# Fitting an antibody Fv to an acidic surface of GX556_15025

How does a binder grip a surface crowded with negative charge? On the bacterial nucleoid-associated protein GX556_15025, the site combines a loop rich in aspartate and glutamate with exposed methionines and a partly nonpolar helix. Carboxylates give up their water reluctantly unless offered a charge or hydrogen bond in return, while the nonpolar surface beside them calls for close packing.

Target sequence: MSKNINKLLKQAQKVQAQVMKAQEEMQKKEFEGTSGGGMVKVMLNGANELVSIKINPEVVDRDEIEMLEDLIIAAHSNAQEKIKETSDSTMGSITSGLNIPGL

Starting design: VH: QVQLVQSGGEVKKPGASVKVSCKASGYKFTSKAISWVRQAPGQGLEWMGWIYPIIDKTNYEQKFQGRVTMTTDTSTGTAYMELRSLTSDDTAVYYCARNFVFKGTDLIINIFLVWGQGTTVTVSS VL: DIQLTQSPDSLAVSLGERATINCKSSQSVKDSDAGGNILAWYQQKPGQPPKLLIYWAGVRRSGVPDRFSGSGSGTDFTLTISSLQAEDVAVYYCQQQYGYILTFGGGTKVDIK

Here is the predicted structure of the unmutated complex.
Amino acid sequence: MSKNINKLLKQAQKVQAQVMKAQEEMQKKEFEGTSGGGMVKVMLNGANELVSIKINPEVVDRDEIEMLEDLIIAAHSNAQEKIKETSDSTMGSITSGLNIPGL
Amino acid sequence: QVQLVQSGGEVKKPGASVKVSCKASGYKFTSKAISWVRQAPGQGLEWMGWIYPIIDKTNYEQKFQGRVTMTTDTSTGTAYMELRSLTSDDTAVYYCARNFVFKGTDLIINIFLVWGQGTTVTVSS
Amino acid sequence: DIQLTQSPDSLAVSLGERATINCKSSQSVKDSDAGGNILAWYQQKPGQPPKLLIYWAGVRRSGVPDRFSGSGSGTDFTLTISSLQAEDVAVYYCQQQYGYILTFGGGTKVDIK
Repeated sequence: MSKNINKLLKQAQKVQAQVMKAQEEMQKKEFEGTSGGGMVKVMLNGANELVSIKINPEVVDRDEIEMLEDLIIAAHSNAQEKIKETSDSTMGSITSGLNIPGL
Repeated sequence: QVQLVQSGGEVKKPGASVKVSCKASGYKFTSKAISWVRQAPGQGLEWMGWIYPIIDKTNYEQKFQGRVTMTTDTSTGTAYMELRSLTSDDTAVYYCARNFVFKGTDLIINIFLVWGQGTTVTVSS
Repeated sequence: DIQLTQSPDSLAVSLGERATINCKSSQSVKDSDAGGNILAWYQQKPGQPPKLLIYWAGVRRSGVPDRFSGSGSGTDFTLTISSLQAEDVAVYYCQQQYGYILTFGGGTKVDIK
């Protein structure tokens, strides 16, 4: 009985360590989003922190500021989709080969 | 703040001409192109052409070549579209709409962020 | 001339359900000088001018609800309304540019079923 409980605890600790390592590696990764066919590029890291913005001068116009704002938001959303896709794939890989109750 | 305000509706006989105005405000008039788009009753949108005021350049859709003239008055910030030799098929609402322009290349981008309210032109015998 | 074909011509969708409108171009319209696909979607209600919803195929205009999205590239483009609301009853038009020629799709009337 105590040996079965200890085995489950070790399995849970392994999965927890794997999740923490995956989260740390995600934070180091960079993900580029684009909008307007590359007129605006936004770089996020895996923690959703803004790393950089690149703007083609052709879309910088004081009479069209709302368009530039739309392009930045779209590029940011595009990067976030990539973060989510990578995060979902990573978590699926961690859990698919392990049988951990309650996790 | 950006507005395109058009002239009032008109009733015309076949063979006449119509000239619709579109007064722009809230931006540098010469920095953008103006397109004209019409819509017959119960029908879709039909692009007629654009004018780019800074170089006084026009581009007309082939269907309207020879019948349409687009002009501007930069001192008042007003665009004009004149359609000649009217027929009943020209009965429509006529819109002006503002194009975006890439400043570095003067490339006209047909994305219409701002539209006029429309001008109804009725051609009847 | 580039032809834009919208489908369907009309669409009836229950409130809260997904509405999908397709726009197909007769030629690919990628333009690297113009930043990719110059494809826009407009909403038009009776007695009003069209209102821009989506441009560059997928860029949602400020003030447009996030239930509206655009996707596609090359020749095939889609406008999706993820959860139809009563105020979304309108005619929707796609529009694209190729060179100096601008073309509108024929329109799709969206109604509540």

All structures and binding effects here come from computation, and none from experiment. Numbering runs sequentially along each chain, with binder residues marked VH or VL. Each mutant is built on, and compared with, the best design so far, called the working design.

## Around target D61 and E64

Does VH K32Y + VH K103H send binding up, down, or leave it flat?

Prediction: Down, sharply. Both lysines form salt bridges with target D61, and VH K32 also pairs with target E64. The mutant has no reliable pose. Tyrosine is neutral and histidine mostly so, which may leave these acids without adequate partners.

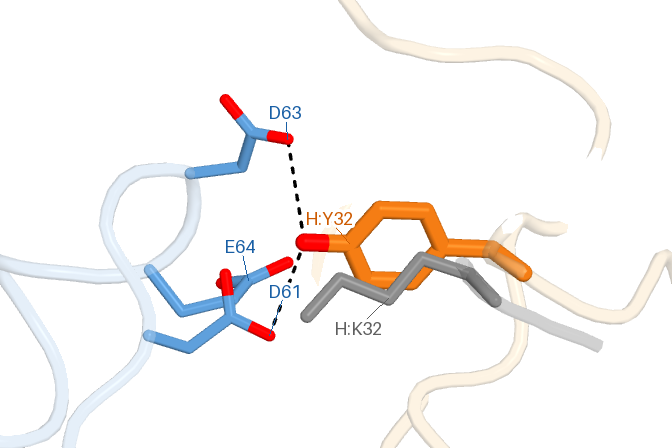
VH K32Y near target D61, D63 and E64, with the old side chain gray, the new one orange and target residues blue. These views use one predicted model apiece and draw its polar contacts as dashes; only those that persist from model to model count as bonds in the text.

Is VH F100L + VL R61I likely to harm binding?

Prediction: Yes, likely very harmful. VH F100 packs against target D61, E64 and M67, whereas VL R61 only grazes target D70. No dependable pose emerges. Leucine keeps the nonpolar character but lacks the broad ring, a plausible cost, although the lost arginine charge could also matter.

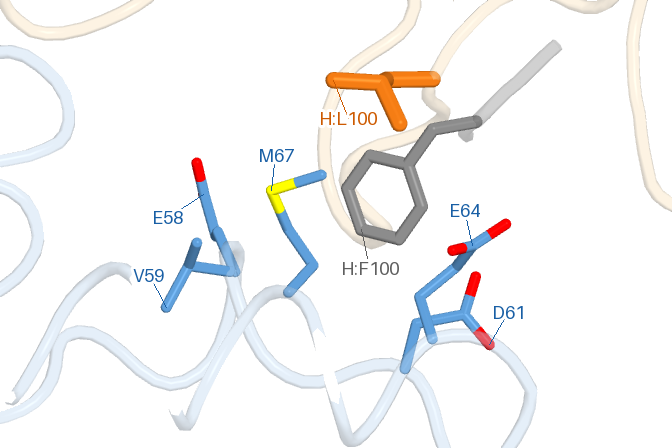
VH F100L beside target E58, V59, D61, E64 and M67.

Does VH F100P + VL Y55T improve on the working design's affinity?

Prediction: No, far poorer affinity. Both original rings rest on target M67, and the framework residue VL Y55 also packs against and hydrogen-bonds to target D70. The mutant cannot be placed with confidence; its smaller side chains probably leave the helix poorly covered.

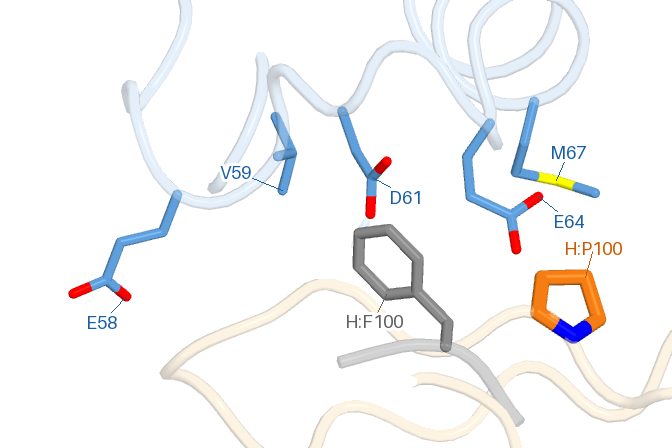
VH F100P with target E58, V59, D61, E64 and M67.

Up, down, or flat: how does VH R98K + VH F100D affect binding?

Prediction: Far down. VH R98 forms a salt bridge with target E64, which lysine could in principle retain. Aspartate, however, replaces the VH F100 ring with a negative charge beside target D61 and E64. Repulsion is a reasonable guess, but no trustworthy pose confirms it.

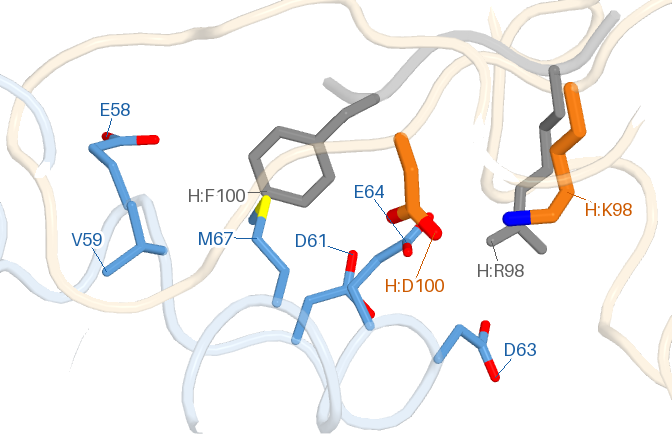
VH R98K + VH F100D laid onto the earlier design's pose, with target E58, V59, D61, D63, E64 and M67.

Is VH S31W + VH T105N likely to be harmful?

Prediction: Yes, likely severely. VH S31 only brushes target D63, and VH T105 is similarly marginal at target E58, yet the mutant has no convincing pose. Tryptophan may crowd the acidic loop, but such light contacts do not explain the loss.

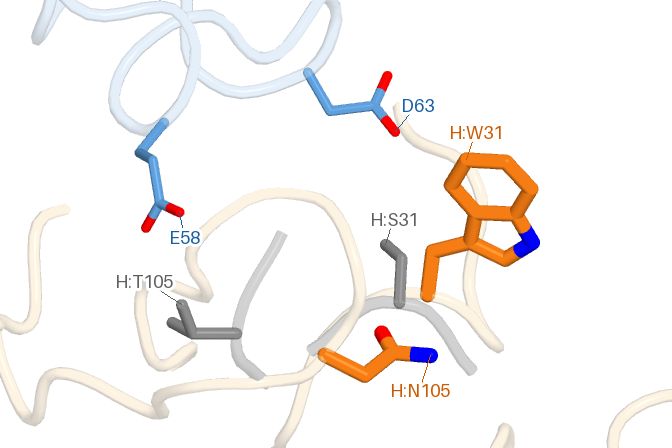
VH S31W + VH T105N near target E58 and D63.

## The CDR-H3 tip and target E58

Does VH K103Y + VH T105R give better affinity than the working design?

Prediction: No, poorer affinity. VH R105 gains packing and a salt bridge with target E58, and VH Y103 packs there with a backbone-to-backbone hydrogen bond. However, VH position 103 loses its salt bridge and packing with target D61, and VH G104 loses its backbone bond to target E58. The new charge pair apparently fails to compensate.

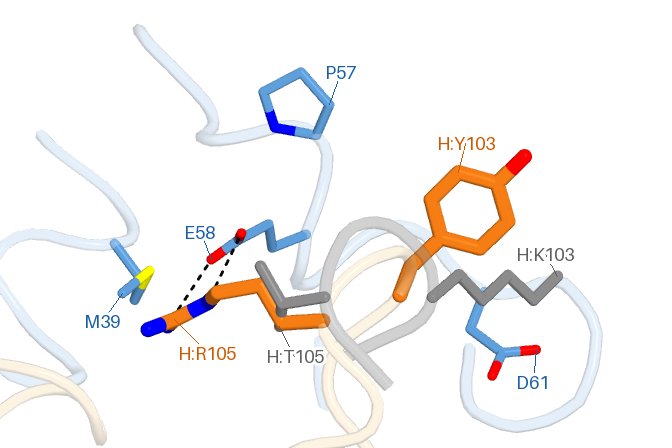
VH K103Y + VH T105R with target M39, P57, E58 and D61.

Does binding go up, down, or stay flat with VH G104P + VL Y55R?

Prediction: Down, by a wide margin. VH G104 makes a backbone hydrogen bond to target E58, and proline lacks the amide hydrogen for donating one. Arginine might pair with target D70, but removes the VL Y55 ring from target M67. With no reliable pose, either substitution could be responsible.

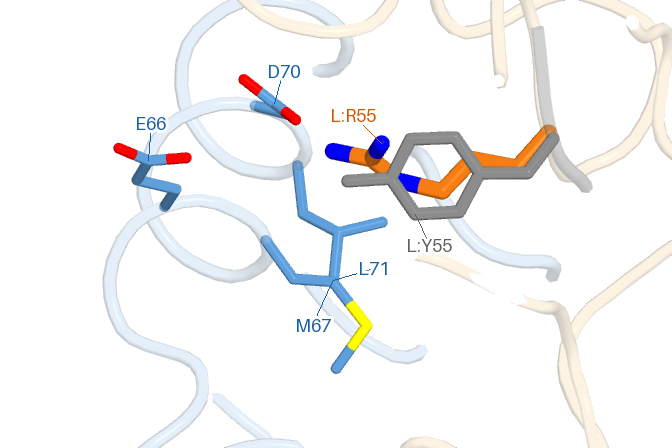
VL Y55R laid onto the earlier design's pose, with target E66, M67, D70 and L71.

Is VH K28M + VH F102L likely to hurt binding?

Prediction: Yes, likely harmful. VH M28 keeps the backbone bond to target D63, and VH L102 still packs on target M39 and E58. Nearby, VH K103 rearranges against target E58 and VH G104 loses its bond there. The smaller leucine may unsettle the loop, or the missing lysine may weaken electrostatic attraction.

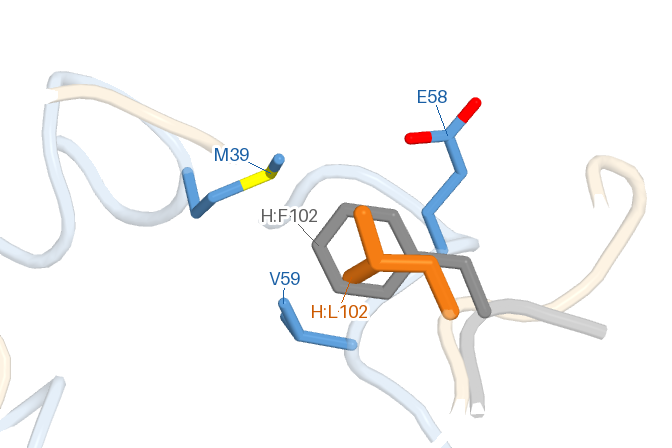
VH F102L against target M39, E58 and V59.

Does VH F102W + VH T105V bind more tightly than the working design?

Prediction: No, much more weakly. Tryptophan still meets target M39 and E58, but VH V105 has no lasting contact. VH K103 loses its backbone bond to target E58 and its packing on target D61, while VH K28 releases target D63. A larger ring or a missing hydroxyl may shift the fit.

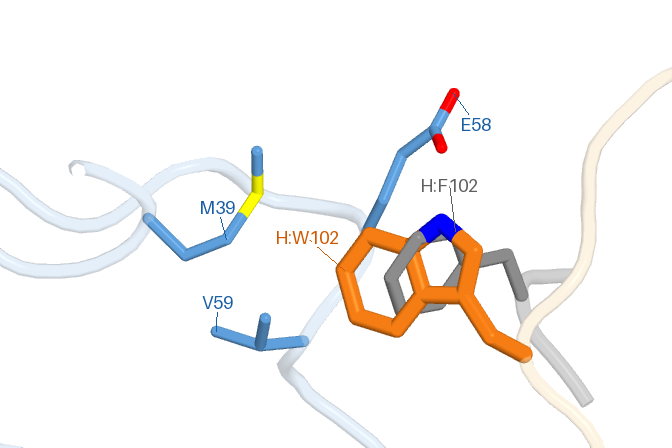
VH F102W against target M39, E58 and V59.

## Along the acidic loop and into the helix

Up, down, or flat: what does VH Y27H + VH S31F do to binding?

Prediction: Steeply down. VH Y27 packs on target D63 and VH S31 skims it, but neither replacement keeps steady contact. The VH K28 bond to target D63 and VH K103 packing on target D61 also disappear, suggesting that CDR-H1 slips away from the acidic loop.

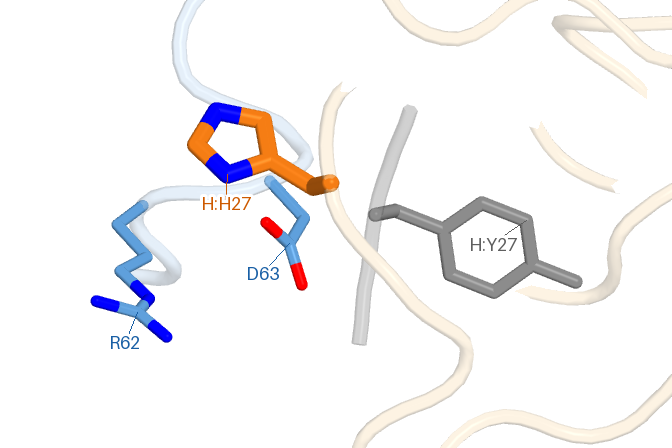
VH Y27H near target R62 and D63.

Is VH F100V + VL R61D likely to damage binding?

Prediction: Yes, likely very damaging. Valine is probably too short to span target D61, E64 and M67 as phenylalanine does. The VL substitution also reverses a charge near target D70. Both explanations remain tentative because the pose is unresolved.

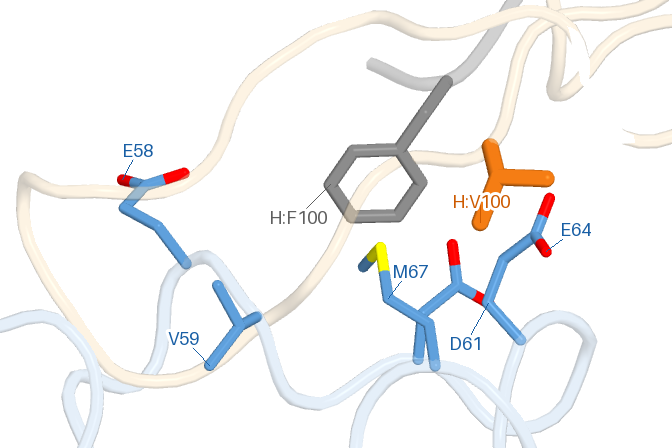
VH F100V laid onto the earlier design's pose, with target E58, V59, D61, E64 and M67.

Does VH G104I + VL N37Q give better affinity than the working design?

Prediction: Yes, better affinity. Isoleucine retains glycine's backbone bond to target E58 and adds packing on target P57 and E58. VH T105 gains two kinds of hydrogen bond to target E58, one involving backbone, although VH K28 loses its bond to target D63. VL position 37 has no steady contact before or after, so the snugger CDR-H3 tip is the likelier explanation, though it is not tested alone. Both substitutions enter the working design.

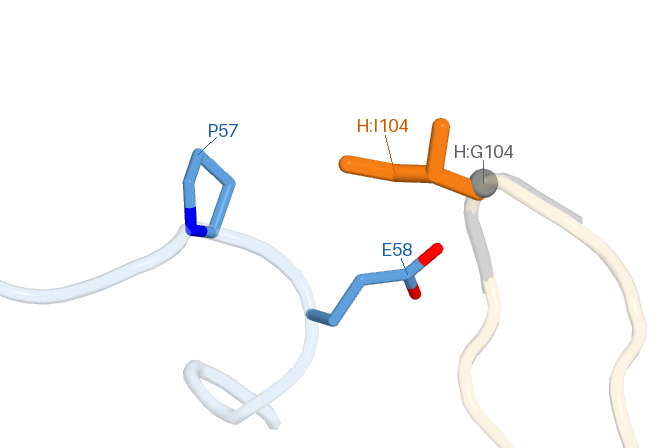
VH G104I beside target P57 and E58.

Does VH F100H + VL R61K move binding up, down, or leave it flat?

Prediction: Down, heavily. Histidine keeps the packing on target E64 and M67 and adds target D61, while VL K61 lightly touches target E66 as well as D70. But VH F102 leaves target M39 and E58 for M67, VH L113 also settles on target M67, and VH K32 loses its salt bridge with target E64. The smaller, more polar ring may let CDR-H3 slide.

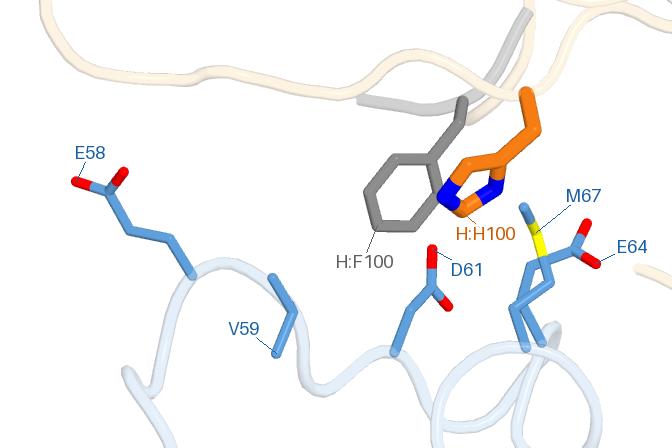
VH F100H with target E58, V59, D61, E64 and M67.

Is VH K103P + VH L113R likely to harm binding?

Prediction: No, likely beneficial. Leucine scarcely reaches target E64 and M67, whereas arginine forms salt bridges with target E64 and E66 and packs on target E66 and M67. Proline gives up lysine's target D61 contacts and backbone bond to target E58, packing on E58 instead. VH T105 also packs there, and VH K28 regains its bond to target D63. The positive charge seems better placed, and proline may stiffen the loop, but their contributions cannot be separated. Both are carried forward.

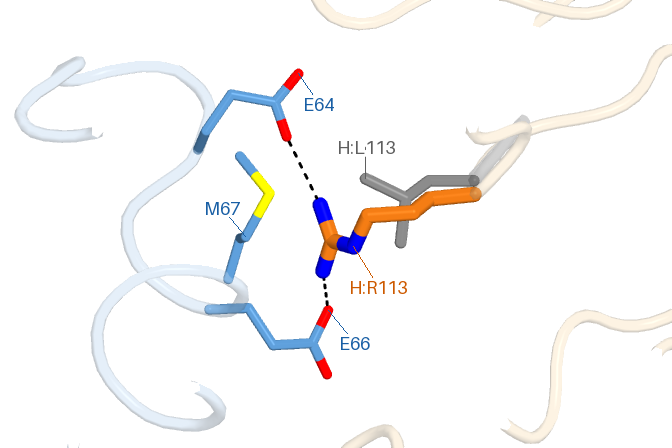
VH L113R with target E64, E66 and M67.

## The rim of the interface

Does VH T105S + VL G58S raise affinity over the working design?

Prediction: No, about equal affinity. VH S105 keeps both hydrogen bonds to target E58 but loses threonine's packing, suggesting that the methyl group matters little. VL position 58 has no steady contact in either form. Neither substitution is kept.

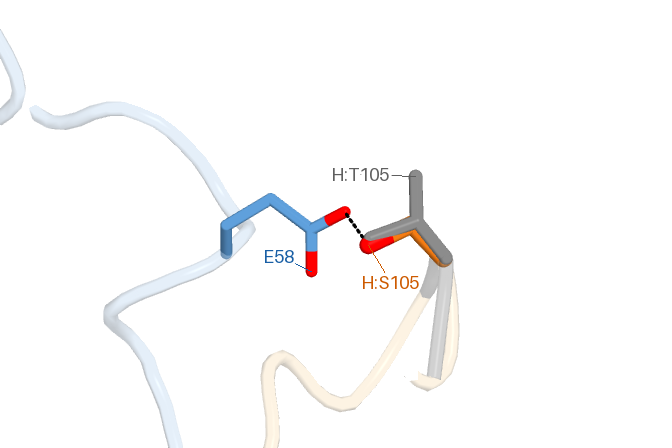
VH T105S beside target E58.

Up, down, or flat: how does VH L107I + VL A34P affect binding?

Prediction: Essentially flat. Neither position touches the target consistently, before or after, which probably explains the tolerance. The working design stays unchanged.

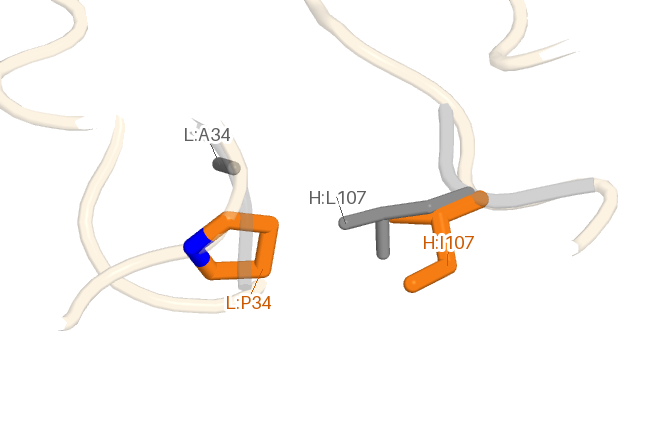
VH L107I + VL A34P, with no target residue close enough to be drawn.

## What this target wants

The best design overall carries VH K103P + VH G104I + VH L113R + VL N37Q. It has a confidently modelled interface and is predicted to bind better than the starting design.

Final design: VH: QVQLVQSGGEVKKPGASVKVSCKASGYKFTSKAISWVRQAPGQGLEWMGWIYPIIDKTNYEQKFQGRVTMTTDTSTGTAYMELRSLTSDDTAVYYCARNFVFPITDLIINIFRVWGQGTTVTVSS VL: DIQLTQSPDSLAVSLGERATINCKSSQSVKDSDAGGQILAWYQQKPGQPPKLLIYWAGVRRSGVPDRFSGSGSGTDFTLTISSLQAEDVAVYYCQQQYGYILTFGGGTKVDIK

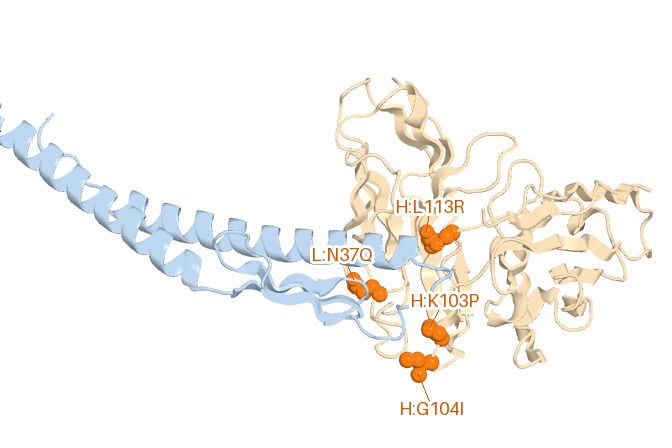
The whole final complex, with the target pale blue, the binder pale orange and side chains that differ from the start as orange spheres.

Because substitutions come in pairs, lessons about single positions are inferences. The predictions favor well-placed positive charges: VH K32 at target D61 and E64, VH R98 at target E64, and VH R113 at target E64 and E66. The salt bridge from VH position 103 appears dispensable when proline there accompanies VH R113.

They also favor phenylalanine at VH 100 over target M67 and at VH 102 over target M39, with VH Y27 against target D63. VL Y55, W56 and V59 cover the helix around target M67, D70, L71 and A74, though the latter two binder positions are untested. At the CDR-H3 tip, the preferred arrangement is nonpolar packing from VH I104 on target P57 and E58, beside a small hydroxyl side chain at VH 105.

The models argue against replacing VH F100, resizing VH F102, putting bulky rings at VH 31, adding acids near the target's carboxylates, or trading away the CDR-H3 tip's hydrogen bonds from VH 104 to target E58.